# Binder design against a Ferrimicrobium HDIG domain-containing metalloprotein

Target sequence: MGTVDAVRCLLCEPALLDTYGEELPLIDHLLQTAELLWEDGGDAELAVAGLLHDVGLARRSSELHHARDGAQLALSLGFSTRVAELIALHVTAKRYLVRTDERYWGVLSRESRATLVEQGGPLPITEVEAFESSGHFDDAIRLRLADDMAKDPLRGARRVEHLYPIVDRALASSTARQDDQRR

Starting minibinder: SRRERVEAMAEFMAHLIVRFVKRGSSRLLRMARRYAKRYSRFVSTVDDVDDVVDDGDDDDDDRRRRRR

All structures and outcomes here come from comparing computer predictions, not from measurement.

## 1. R68F

What does R68F do at the binder's C-terminus?

Result: Computed binding is essentially unchanged. Neither side chain holds a steady contact with the target, and the starting design remains the parent, the best design so far.

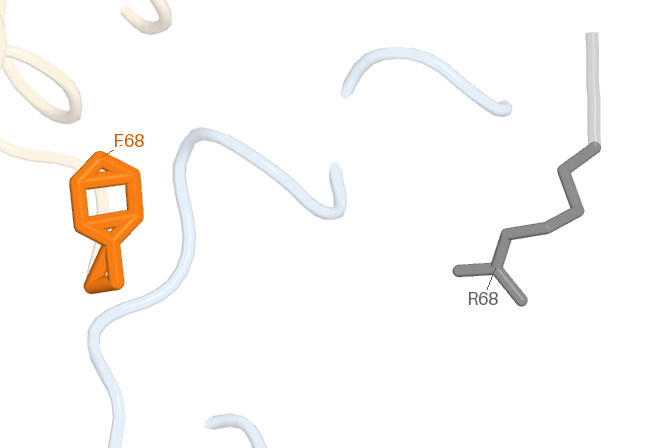
R68F, with the old binder overlaid on the new pose (old side chain gray, new orange; target residues, blue elsewhere, are too distant to draw). Throughout, dashed lines are the polar contacts of just the one model drawn; the discussion ignores those that don't recur across predictions.

## 2. H15S

How does H15S in helix 1 fare?

Result: The mutant is predicted to bind more tightly and becomes the parent. Serine keeps the hydrogen bond to target D101 but gives up histidine's packing against target R103. A small polar group may make that bond with less crowding.

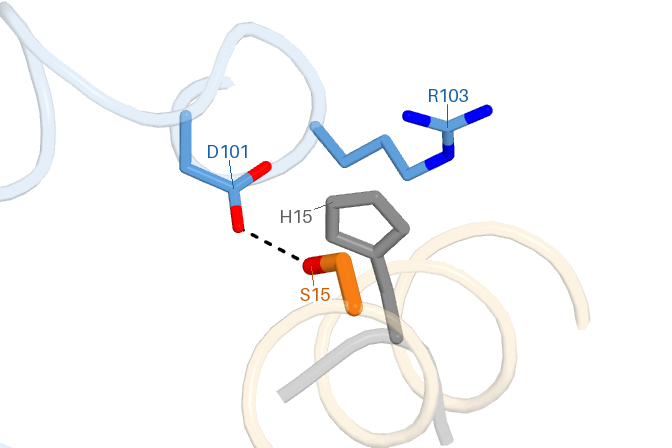
H15S beside target D101 and R103.

## 3. A8D, R27Y, R34Q, R65H

What happens when A8D, R27Y, R34Q and R65H are combined?

Result: Computed binding falls sharply, and the binder cannot be placed reliably. In the parent, A8 touches target G106, R27 lies against target R142, and R34 pairs with target D40, while R65 has no lasting partner. Adding charge beside G106 or removing the salt bridge could hurt, but the effects cannot be separated.

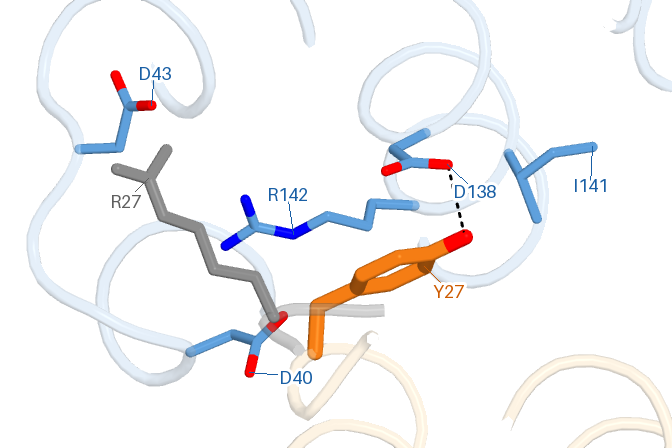
R27Y near target D40, D138, I141 and R142.

## 4. M9R

What is the effect of M9R in helix 1?

Result: It is predicted to be very damaging. Methionine rests against target V107 and M149, whereas the mutant has no dependable binding position. In this parent, a charge may be hard to accommodate on that nonpolar patch.

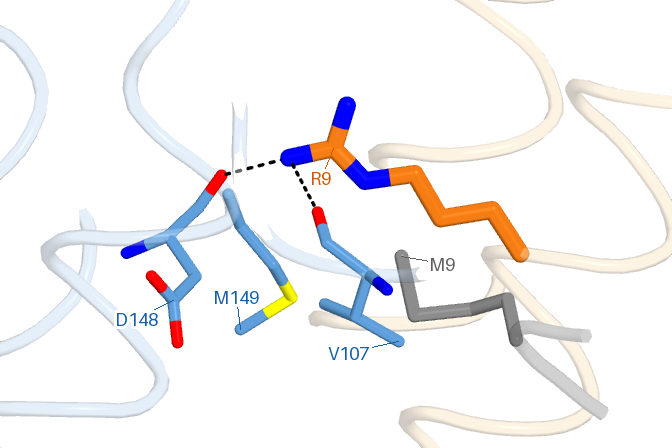
M9R with target V107, D148 and M149.

## 5. L28V

What does shortening a helix 2 side chain with L28V do?

Result: Computed binding goes up, and V28 joins S15 in the parent. Valine touches target D138, I141 and R142, as leucine did. Binder R30 gains a salt bridge and backbone hydrogen bond to target D40, though it also nears the positive R142. The smaller residue may let the helix settle closer.

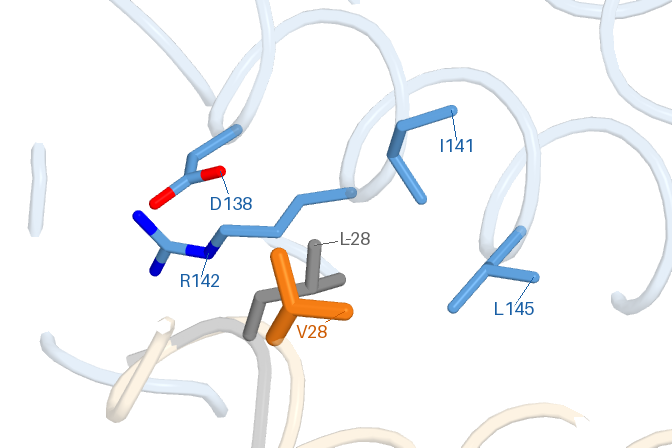
L28V among target D138, I141, R142 and L145.

## 6. R5D, M9R, R19H, M31L

How do R5D, M9R, R19H and M31L act together?

Result: This mutant is predicted to bind more weakly. Binder position 5 loses its hydrogen bonds to the backbone of target V107 and D148. R9 loses target M149, H19 bonds to target Y96 instead of T100, and L31 misses target A146. Binder A8 and Y39 also disengage, so the cost may be shared.

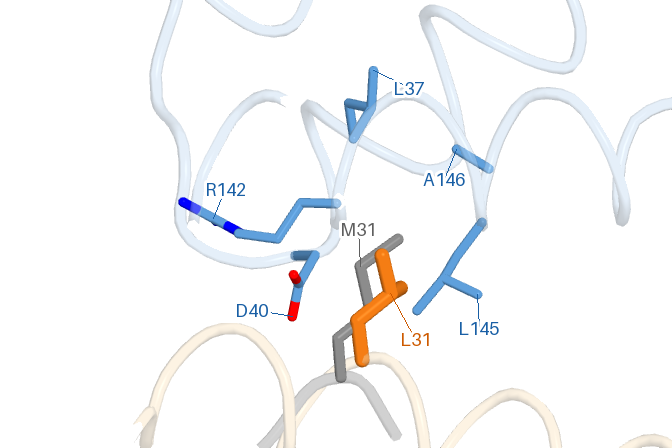
M31L with target D40, R142, L145 and A146.

## 7. M31L

What does M31L in helix 2 do alone?

Result: The calculation disfavors it. Leucine keeps target D40, R142 and L145 but loses A146, suggesting that methionine's longer, unbranched chain fits better. Binder Y35 picks up packing nearby, while binder R5 loses its hydrogen bonds.

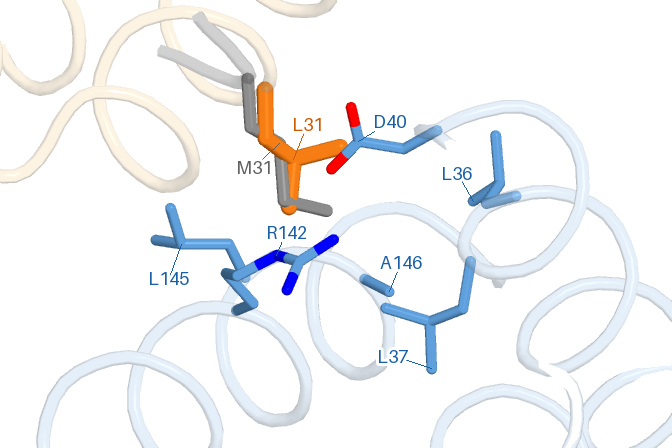
M31L amid target L36, D40, R142, L145 and A146.

## 8. V28I

How does V28I, which adds one carbon, compare with the parent?

Result: Computed binding goes down. Isoleucine retains target D138 and I141 but loses R142, and binder R30 lets go of target D40. Together with L28V, this suggests a site best suited to valine's size.

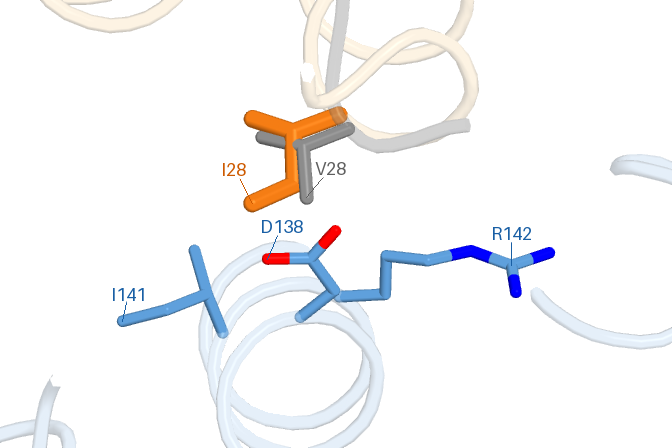
V28I against target D138, I141 and R142.

## 9. F20Y

What follows from adding a hydroxyl in helix 1 with F20Y?

Result: The predicted loss is large. Phenylalanine contacts target F137 and I141, while tyrosine keeps only F137, and binder R30 loses its salt bridge to target D40. The polar hydroxyl probably suits this hydrophobic surface poorly.

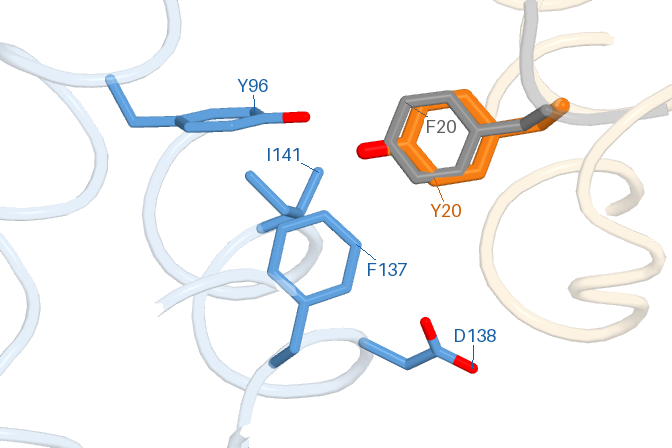
F20Y near target Y96, F137, D138 and I141.

## 10. D60I

Does D60I in the binder's acidic tail matter?

Result: It is predicted to be tolerated, with no real gain, and is not kept. Neither residue engages the target consistently.

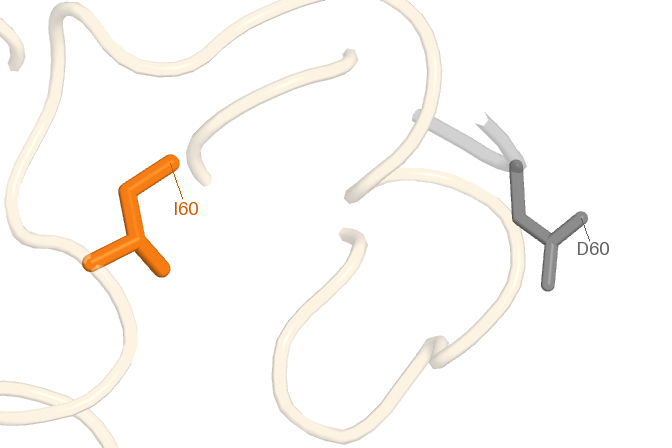
D60I, with the old binder overlaid on the new pose and no target residue nearby.

## 11. R5E, S15K, R30N, Y35F

How does the mutant with R5E, S15K, R30N and Y35F behave?

Result: It is predicted to bind far more weakly. E5 loses the bonds to the target backbone, and N30 those to target D40. K15 abandons target D101 and brings a positive charge close to target R103. F35 extends its packing from target M149 to L36, L145 and A146, which apparently cannot offset the polar losses.

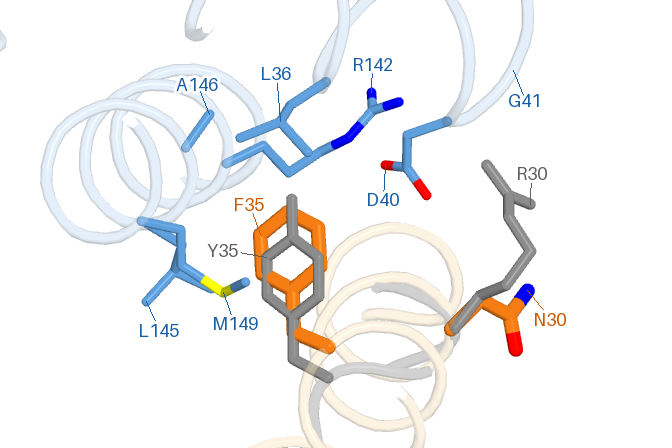
Y35F and R30N with target L36, D40, R142, L145, A146 and M149.

## 12. R5E, E11Y, R23K, M31I

What comes of combining R5E, E11Y, R23K and M31I?

Result: The calculation strongly disfavors the set. E5 again disengages, and I31 loses target L145 and A146. Y11 does lean on target R103, and K23 swaps a backbone hydrogen bond with target E132 for a salt bridge. The reduced packing at position 31 echoes M31L, though its share of the loss is unknown.

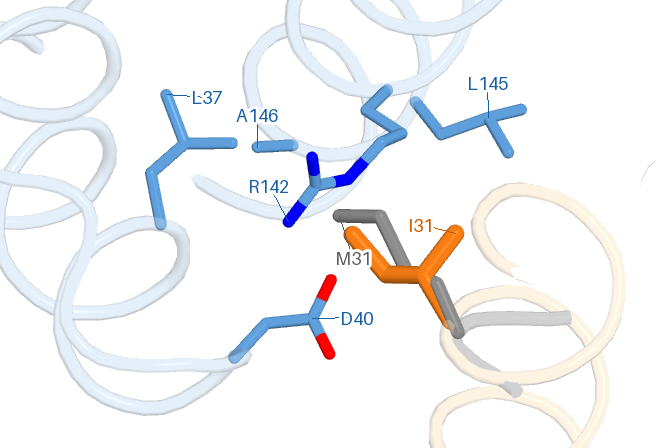
M31I with target D40, R142, L145 and A146.

## 13. E11K, R23T, R27F, R30M

What do E11K, R23T, R27F and R30M do jointly?

Result: Computed binding drops steeply, leaving the binder's placement uncertain. The substitutions remove arginines that contacted target E132 and F137 (R23), R142 (R27) and D40 (R30). K11 might also repel target R103, but no single cause can be assigned.

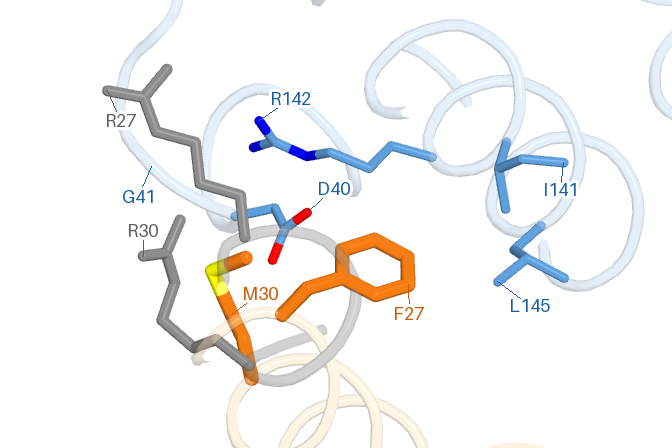
R27F and R30M near target D40, I141, R142 and L145.

## 14. R68F

How does R68F fare now that the parent carries S15 and V28?

Result: Again the calculation is indifferent. The end of the tail still has no stable partner on the target, and the parent stays.

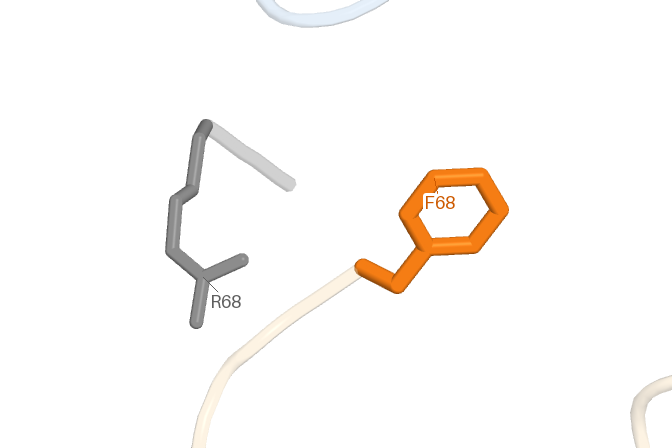
R68F, with the old binder superimposed on the new pose and no target residue in range.

## 15. R27K

What does exchanging positive side chains with R27K do in helix 2?

Result: Predicted binding stays about level, so the parent is retained. Lysine, like arginine, lies against the similarly charged target R142. Binder R5 loses its hydrogen bonds, which suggests they are dispensable.

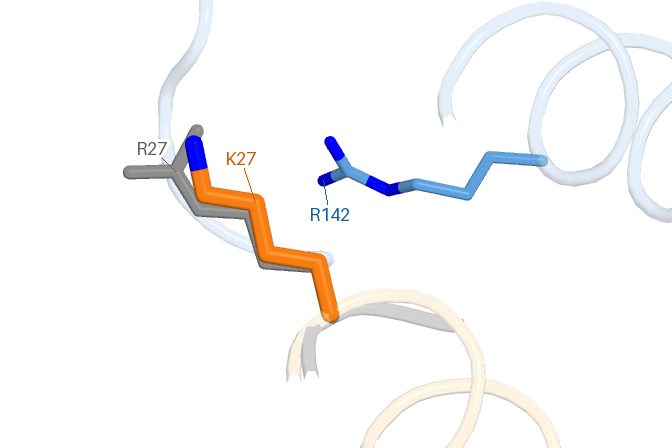
R27K beside target R142.

## 16. F12Q, R19V, R23H, R27A

What is the combined effect of F12Q, R19V, R23H and R27A?

Result: They are predicted to be severely damaging, and no trustworthy bound arrangement emerges. In the parent, F12 nestles among target L97, D101, R103, Y104, V107 and L145, a pocket that polar glutamine probably fills poorly. However, the replaced arginines also contacted target T100, E132, F137 and R142, so F12Q cannot take all the blame.

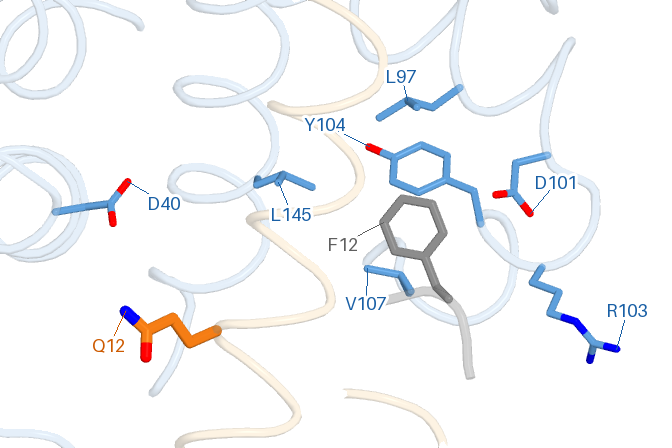
F12Q, overlaid on the parent's pose, among target L97, D101, R103, Y104, V107 and L145.

## 17. S44A

Does S44A, late in helix 2, make a difference?

Result: Computed binding hardly moves, and the substitution is not kept. Neither serine nor alanine makes lasting contact with the target.

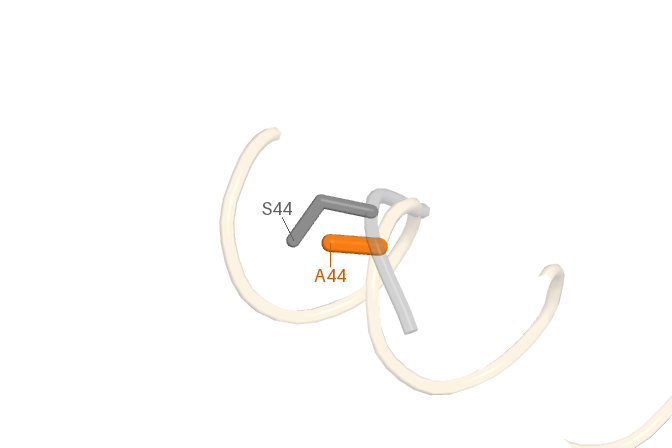
S44A, with no target residue close enough to draw.

## 18. M9R, M13F, R27K, R68F

What happens with M9R, M13F, R27K and R68F together?

Result: There is a predicted gain, and this mutant becomes the parent. In helix 1, F13 reaches target L145 as well as M149, which methionine already touched. R9 keeps target M149 but loses V107. Binder R19 gains a salt bridge to target E132, while binder R5 loses its hydrogen bonds. K27 stays beside target R142, and F68 remains unengaged.

R27K and R68F were each neutral alone, and M9R was very damaging in an earlier parent. M13F is therefore a plausible source of the gain, but it is never tested alone.

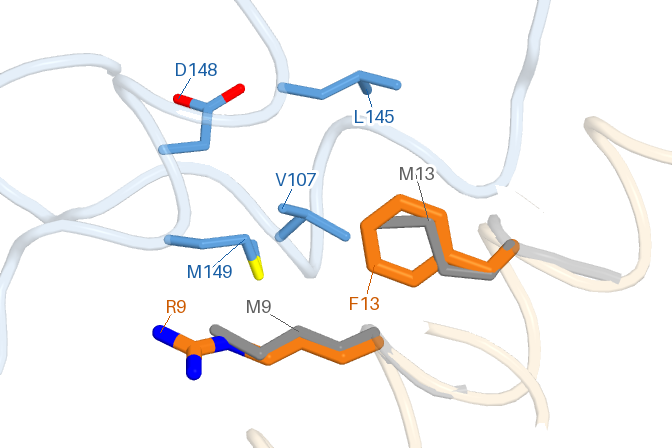
M9R and M13F with target V107, L145, D148 and M149.

## The resulting design

Mutant 18 is the best overall, carrying M9R, M13F, H15S, R27K, L28V and R68F. It is predicted to bind far more tightly than the starting design, with a confidently modelled interface.

Final sequence: SRRERVEARAEFFASLIVRFVKRGSSKVLRMARRYAKRYSRFVSTVDDVDDVVDDGDDDDDDRRRRRF

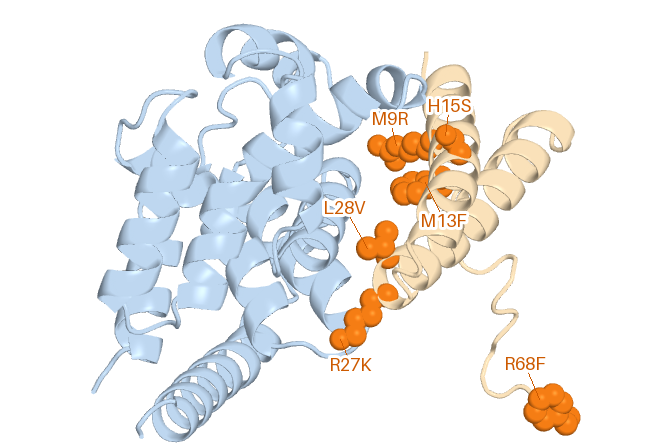
The final complex, with the target pale blue, the binder pale orange and the substituted side chains as orange spheres.

## What this target wants from a binder

The predictions favor a closely fitted hydrophobic core. On helix 1, F12 fills the pocket between target L97, Y104, V107 and L145, and F20 meets target F137. F13, covering target L145 and M149, is supported only in combination. On helix 2, valine is favored over leucine and isoleucine at position 28, and methionine at 31 reaches target A146.

Polar side chains border this core. Small S15 is favored for bonding to target D101. Binder R19 and R23 reach the acidic target residues E132 and D138, although neither is tested alone.

The calculations argue against a hydroxyl on F20, extra bulk at 28, branched replacements for M31 and, less certainly, lysine at 15 or removing several interface arginines at once. Arginine at 9 appears to depend on its neighbors. The substitutions tried at binder positions 44, 60 and 68 leave predicted binding about the same.